# Designing a nanobody against a NUDIX hydrolase

The target is a NUDIX hydrolase from the bacterial candidate phyla.

Target sequence: MTSPYTVGAFGIVLNEKKQVLLVLRNDIPFRNLPGGQLEDKESPRDAVIREVKEETGLQVKIDRLVGVYAKNDKNDVVFLFTCSVISGELTLNAEAKDFCWSDFDTLPSNLKQTHRVRLQDFFYASNDQLIMRVQDSSLTK

Starting nanobody, numbered sequentially rather than by an antibody scheme: QVQLVESGGGLVQAEGSLRLSCLVSGDYSSNDVLGWYRQAPGKQREFVARILSDGDTKYADSVRGRFTISKDNSKKTLYLQMGSLQPEDTAVYYCRLLSTRVYWGQGTQVTVSS

Predicted starting complex, target first:
Amino acid sequence: MTSPYTVGAFGIVLNEKKQVLLVLRNDIPFRNLPGGQLEDKESPRDAVIREVKEETGLQVKIDRLVGVYAKNDKNDVVFLFTCSVISGELTLNAEAKDFCWSDFDTLPSNLKQTHRVRLQDFFYASNDQLIMRVQDSSLTK
Amino acid sequence: QVQLVESGGGLVQAEGSLRLSCLVSGDYSSNDVLGWYRQAPGKQREFVARILSDGDTKYADSVRGRFTISKDNSKKTLYLQMGSLQPEDTAVYYCRLLSTRVYWGQGTQVTVSS
Repeated sequence: MTSPYTVGAFGIVLNEKKQVLLVLRNDIPFRNLPGGQLEDKESPRDAVIREVKEETGLQVKIDRLVGVYAKNDKNDVVFLFTCSVISGELTLNAEAKDFCWSDFDTLPSNLKQTHRVRLQDFFYASNDQLIMRVQDSSLTK
Repeated sequence: QVQLVESGGGLVQAEGSLRLSCLVSGDYSSNDVLGWYRQAPGKQREFVARILSDGDTKYADSVRGRFTISKDNSKKTLYLQMGSLQPEDTAVYYCRLLSTRVYWGQGTQVTVSS
């Protein structure tokens, strides 16, 4: 008998200057990528589009799948996409107290470590490689 | 779809100068971000400099004032002028283009002798 998995989807949302959108959360002192869990009968593509809209106010389109991330210590799988902004404006809400557009070269020090690794994977990966990585959710930084 | 080819590396004495070039070929946008990175043996690849479409530049603290990044859009070429070179600048230097995906060149070796 196995415990059920949860599935998440997160977006590397790029503006025209190719800066990545980072969200400062209300409930933790870290920035992370916009995203969250899939809802019932939702695809990973639809989940990241919905979550970005809910958390940031931006409408995005999916450019490509970057990778799939599992955890050592949780029954959790995360899909990571690159996204481009179609429309909308950054809007504060109950989940997000701030936003920034960050250069990949100087990611902020308060970026959640698991998401920093995912951005580094995107940045340093071969163009043809789909990333498959196992992470430890106990990484606080 | 995009290729990056670095050139201009070599052996140089400390306090010397080199100019690196990176020819960008293929289908890319003027909004894409060009930059230089380097990797010394046994170390992670590190940021050196990048230039935006509007000409805005950013440098790592370790090279500020010694290196100058520039580009020529008509020649599709990125440059890195390196001055006051020190042995710790010894590395493979990589050209990078950031679009909806990231492209890397194969790199060019720079060796600074003491």

Every structure and every effect on binding described here comes from computation, not from an experiment.

## V33A+Y103D

In the starting binder, V33 in CDR1 rests against target K18, and Y103 in CDR3 lies against target N127. For the V33A+Y103D variant, predicted affinity declines sharply.

The binder can no longer be placed on the target with confidence, so there are no new contacts to read. Both substitutions shrink a side chain that was in contact, but their effects cannot be separated. The starting design stays.

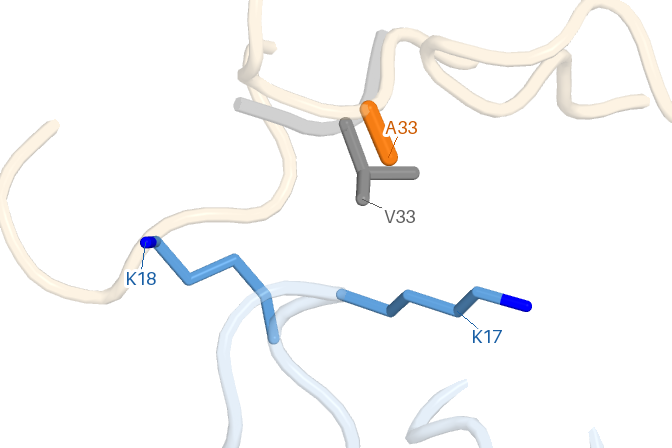
V33A near target K17 and K18, with the variant laid onto the earlier pose, the old side chain in gray, the new one in orange and target residues in blue. Each close-up shows one of several predicted models, with close polar atoms joined by dashes; only those that persist from model to model count as bonds in the text.

## L52Y

Binder L52, in CDR2, has no stable contact with the target. With L52Y on the binder, predicted binding is far above that of the starting design.

The tyrosine packs against target K17 and hydrogen-bonds to target D103. Binder V33, Y37 and R50 also gain packing, although binder K58 loses its salt bridge to D103. A ring tipped with a hydroxyl seems to span a gap that leucine cannot. L52Y is carried forward.

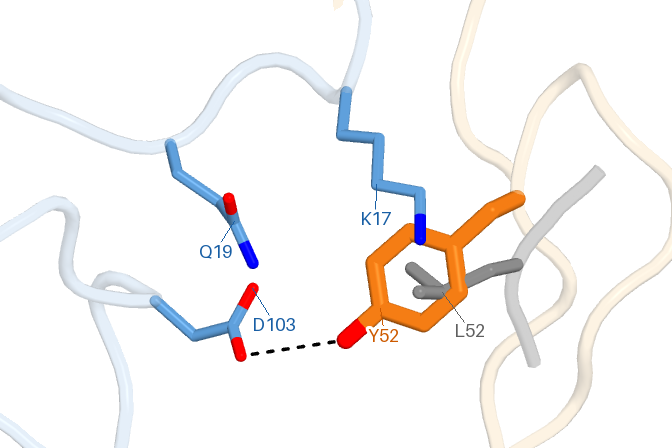
L52Y with target K17, Q19 and D103.

## D54L+D56N

Binder D54 and D56, also in CDR2, each form a salt bridge with target K17. Carrying D54L+D56N, the binder is expected to attach much less firmly than the best design so far.

No reliable pose emerges. Removing both negative charges beside the lysine is a plausible cause, though this pair cannot show which matters more. Both aspartates stay.

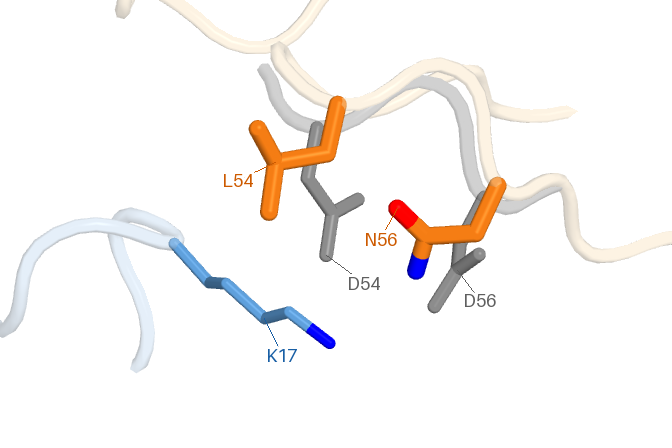
D54L+D56N near target K17, with the variant laid onto the earlier pose.

## Y52L+T100S

This variant returns binder Y52, which touches target K17 and D103, to leucine, and trims T100 in CDR3, which sits against target D63. For this binder, Y52L+T100S is predicted to hinder binding severely.

The serine still touches D63, but the leucine only grazes K17 and cannot hydrogen-bond to D103. The neighboring packing that arrived with tyrosine disappears too, pointing to position 52 as the likelier cause. Neither substitution is kept.

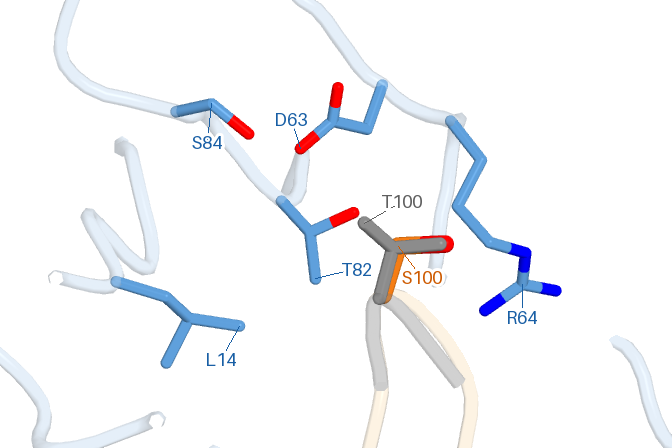
T100S with target L14, D63, R64, T82 and S84.

## K58R

In the best design so far, binder K58 in CDR2 has no steady partner on the target. The prediction for K58R is that binding goes down.

Arginine keeps the positive charge and finds no steady partner either, so the contacts do not explain the decline. Lysine stays.

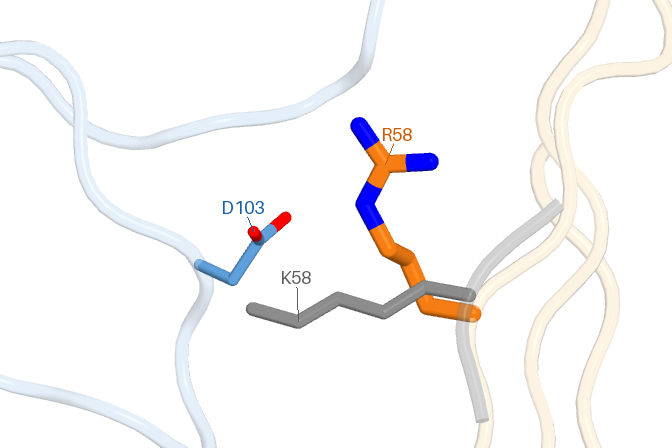
K58R near target D103.

## D54L

Here binder D54 changes alone, trading the carboxylate that pairs with target K17 for a hydrophobic side chain. For the D54L variant, computed affinity falls steeply.

Leucine makes no lasting contact. Binder K58 regains its salt bridge to target D103, but that does not compensate. The charge pair with K17 appears important even when binder D56 is still present, and D54 is retained.

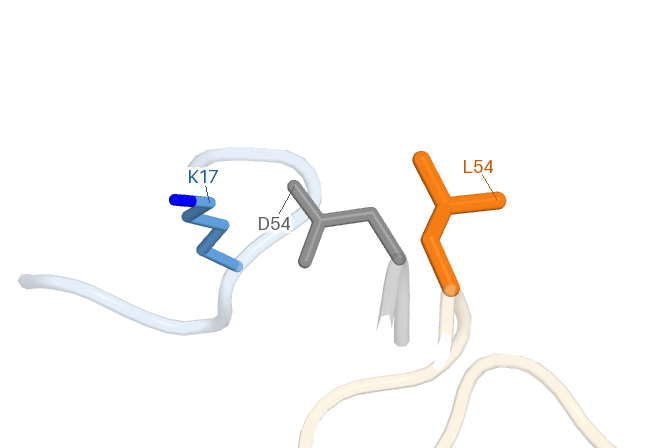
D54L near target K17.

## T100S

Binder T100, which lies against target D63, now loses its methyl group with no accompanying change. With T100S on the binder, predicted binding is about level with the best design so far.

Serine keeps the D63 contact and shows a backbone hydrogen bond to target T82. The methyl group apparently contributes little, which supports blaming Y52L for the earlier loss with Y52L+T100S. Threonine stays.

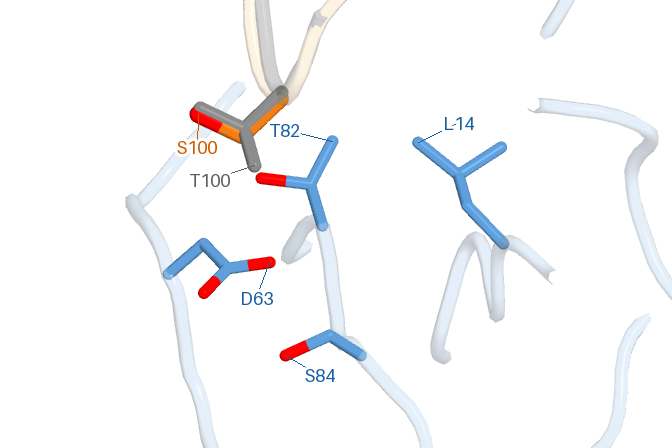
T100S with target L14, D63, T82 and S84.

## V102P

Binder V102 in CDR3 nestles against the rings of target F122 and F123. Carrying V102P, the binder is predicted to hold the target far less firmly.

Proline touches F122 but loses F123. A new hydrogen bond from binder R96 to the F123 backbone does not rescue it, nor does a salt bridge from binder K58 to target D103. Lost hydrophobic packing may be responsible, and proline also restricts the loop and removes a backbone NH. Valine stays.

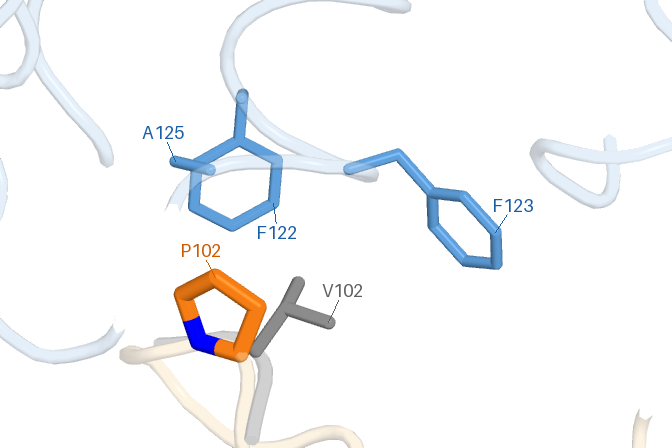
V102P with target F122, F123 and A125.

## R96F

Binder R96, at the base of CDR3, paired with target D105 in the starting design but now only leans on target F123. For this binder, R96F is predicted to help binding.

Phenylalanine also packs against F123, and an uncharged ring probably suits that hydrophobic neighbor better than arginine does. The surroundings shift as well. Binder K58 gains salt bridges to target D103 and D105, binder Y37 exchanges its D105 contacts for packing against target Y124, and binder V33 leaves target K17. R96F joins L52Y in the best design so far.

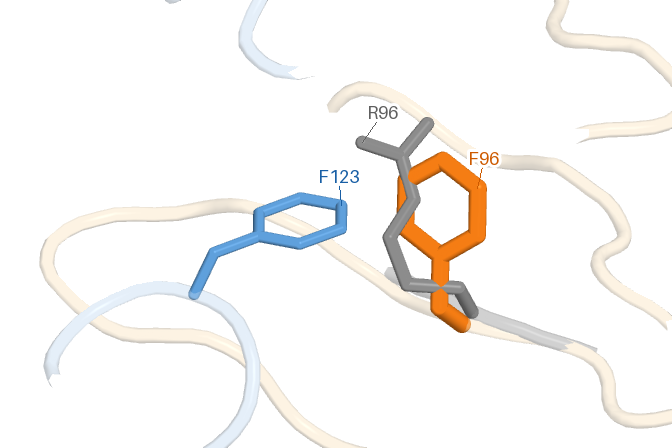
R96F beside target F123.

## Y52F+T100L

Binder Y52 packs against target K17 and hydrogen-bonds to target D103, while binder T100 touches target D63 and makes a backbone hydrogen bond to target T82. The computed call for Y52F+T100L is that binding is down by a wide margin.

The new side chains still touch K17 and D63, but both hydrogen bonds are gone. Binder D56 also loses its salt bridge to K17, and binder R101 its packing against target R64. The missing tyrosine hydroxyl is a reasonable suspect, though T100L may share the blame. Neither is kept.

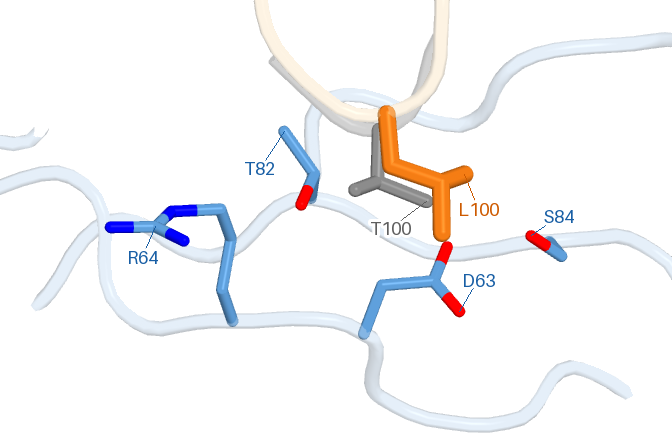
T100L with target D63, R64, T82 and S84.

## L98W

Binder L98 in CDR3 sits among target K18, F104 and F122. For the L98W variant, modelled affinity declines.

Tryptophan keeps those neighbors and reaches target L14 and F123 too. However, binder F96 comes off F123, binder T100 comes off target D63, and binder Y52 loses its hydrogen bond to target D103. The bulky ring seems to win its contacts by displacing others, so leucine stays.

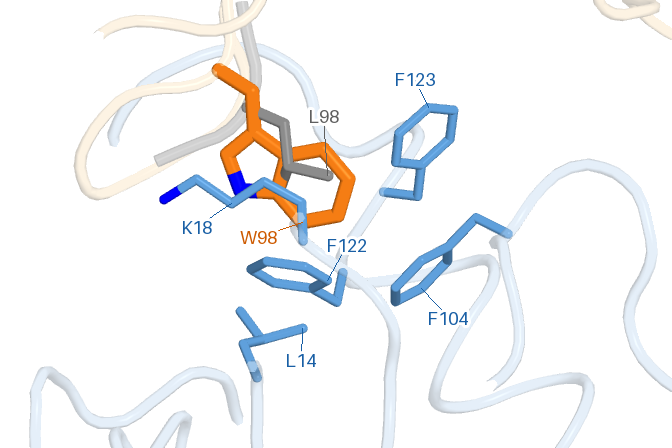
L98W among target L14, K18, F104, F122 and F123.

## F96L

Binder F96 rests its ring against target F123. With F96L on the binder, predicted binding is essentially flat against the best design so far.

Leucine touches F123 as well, and nearby contacts trade off: binder Y37 regains its hydrogen bond to target D105, for example, while binder K58 loses its salt bridge there. This suggests that position 96 benefits from hydrophobicity more than from aromaticity as such. F96 remains.

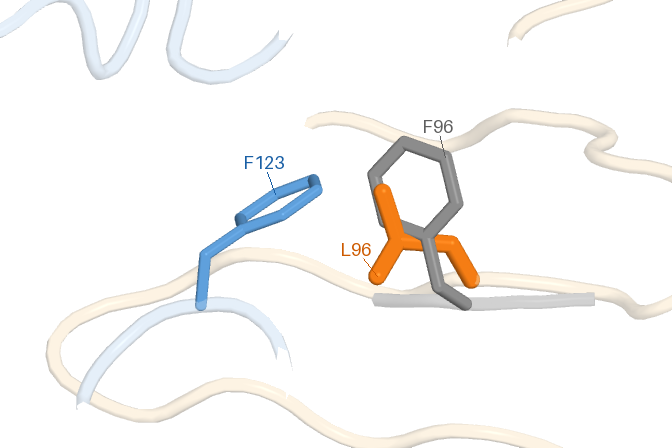
F96L beside target F123.

## Y52W+D56S

Both of these CDR2 positions engage target K17, binder Y52 by packing and binder D56 by a salt bridge, and Y52 also hydrogen-bonds to target D103. Carrying Y52W+D56S, the binder is expected to attach less firmly.

Tryptophan lies against K17 and hydrogen-bonds to its backbone, but gives up D103. Serine finds no stable partner, and binder D54 loses its own salt bridge to K17. Leaving that lysine without its acidic partners probably hurts, although neither substitution can be singled out. Both are dropped.

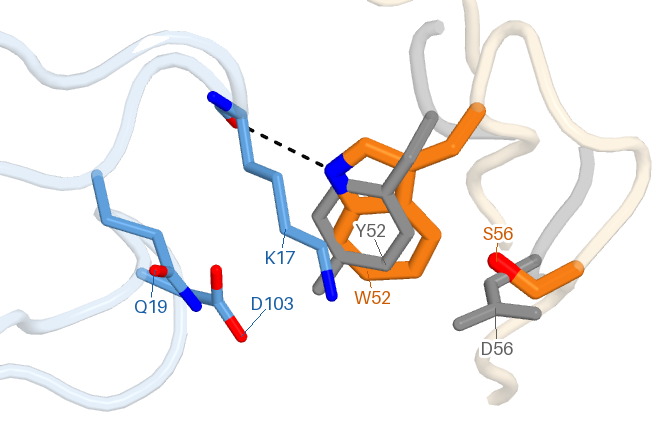
Y52W+D56S with target K17, Q19 and D103.

## R50Y

Binder R50 in CDR2 packs against target D103 and forms salt bridges with both D103 and target D105. For this binder, R50Y is predicted to hinder binding.

Tyrosine touches both aspartates and hydrogen-bonds to the side chain and backbone of D105, while CDR3 picks up hydrogen bonds elsewhere. Even so, neutral contacts seem a poor replacement for a positive charge on this acidic patch. Arginine stays.

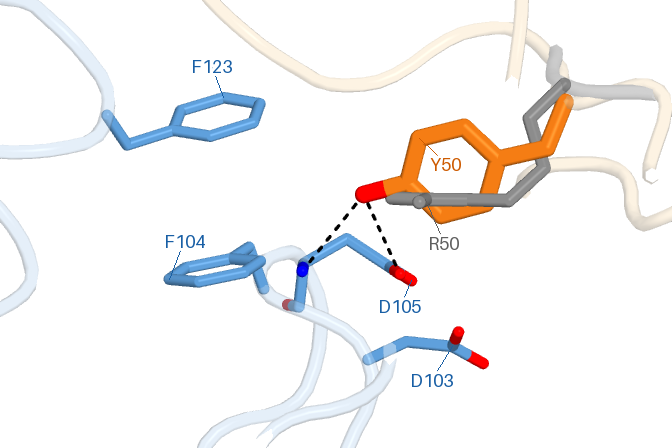
R50Y with target D103, F104, D105 and F123.

## D54I

Binder D54, salt-bridged to target K17, becomes a branched, hydrophobic isoleucine. The prediction for D54I is that binding is down.

Isoleucine has no steady contact with the target. The salt bridges from binder D56 to K17 and from binder K58 to target D103 also disappear, hinting that D54 helps hold the rest of CDR2 in position. The substitution is not kept.

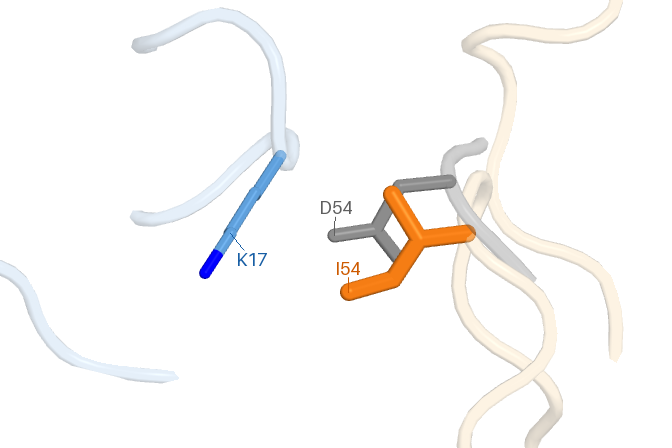
D54I near target K17.

## D54Y

The same binder aspartate, the partner of target K17, now gives way to a large ring with a polar hydroxyl. For the D54Y variant, predicted affinity drops sharply.

The new tyrosine finds no stable contact, and binder Y52 and D56 both lose their hold on K17. Leucine, isoleucine and tyrosine differ in shape but all lack the negative charge, which is the simplest explanation for their losses. D54 stays.

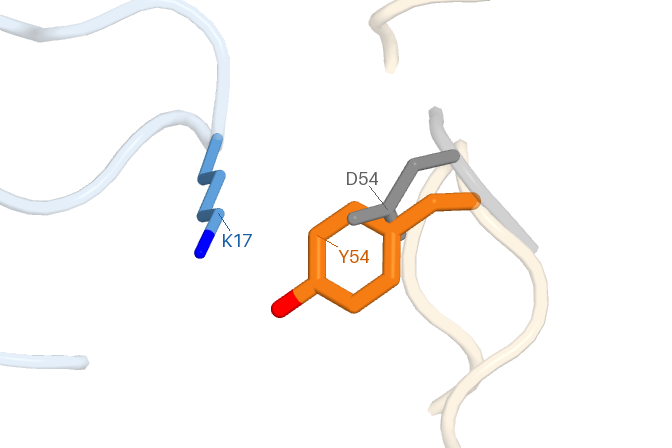
D54Y near target K17.

## T100H+R101Y

In CDR3, binder T100 touches target D63 and makes a backbone hydrogen bond to target T82. Binder R101 forms a salt bridge with target D128 but also presses against the like charge of target R64. With T100H+R101Y on the binder, predicted binding is up from the best design so far.

Histidine spreads across target L14, D63, T82, C83 and S84, hydrogen-bonding to T82 and S84 and, through its backbone, to R64. Tyrosine packs against R64 and target N127, and binder V102 gains a backbone hydrogen bond to N127, while binder Y37 leaves target Y124. Fuller coverage of the strands and relief of charge repulsion could both contribute, and the credit cannot be divided. Both substitutions are kept.

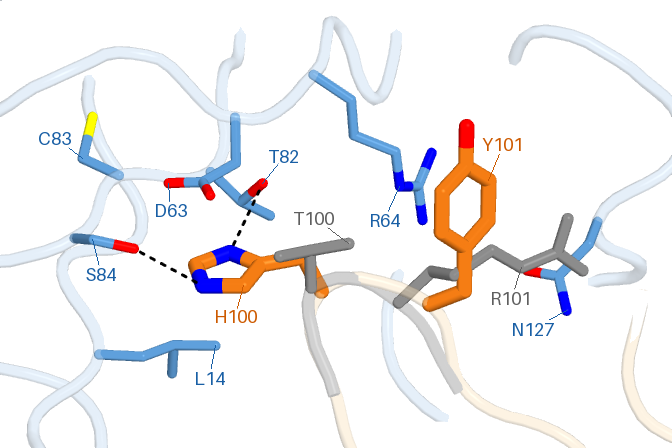
T100H+R101Y with target L14, D63, R64, T82, C83, S84 and N127.

## L52Y+R96F+T100H+R101Y

The best design overall carries these four substitutions and is predicted to bind far better than the starting nanobody, with a confidently modelled interface.

Final sequence: QVQLVESGGGLVQAEGSLRLSCLVSGDYSSNDVLGWYRQAPGKQREFVARIYSDGDTKYADSVRGRFTISKDNSKKTLYLQMGSLQPEDTAVYYCFLLSHYVYWGQGTQVTVSS

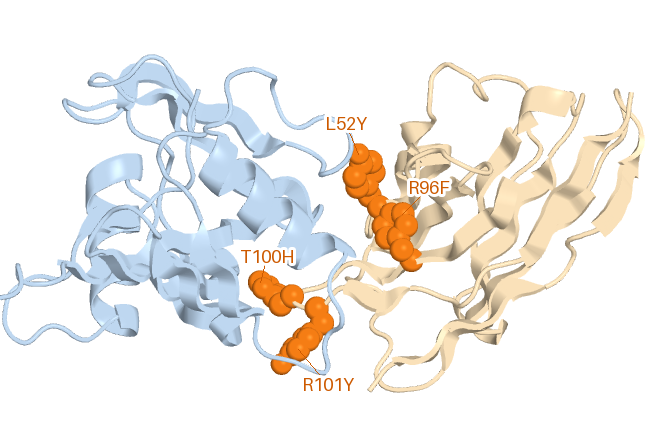
The whole final complex, with the target in pale blue, the binder in pale orange and the side chains changed by L52Y+R96F+T100H+R101Y as orange spheres.

## What this target wants from a binder

The predictions favor a CDR2 that complements the charges on the target's loops. Binder D54 and D56 supply negative charge for target K17, while binder R50 and K58 supply positive charge for target D103 and D105. Tyrosine at binder position 52 links the two areas, with its ring on K17 and a hydrogen bond to D103.

Around target F122 and F123, they favor hydrophobic side chains that fit without crowding: phenylalanine or leucine at binder position 96, leucine at 98 and valine at 102, supported by framework Y37 and W104. Toward the target's strands, they favor binder H100 and Y101 as a pair, offering hydrogen bonds to target T82 and S84 and a neutral ring beside target R64.

The predictions argue against removing the charge at binder position 50 or 54, swapping K58 for arginine, enlarging L98 to tryptophan or placing proline at 102. Extra contacts at one position are no guarantee of better predicted binding, especially when they cost a salt bridge or unsettle a neighbor.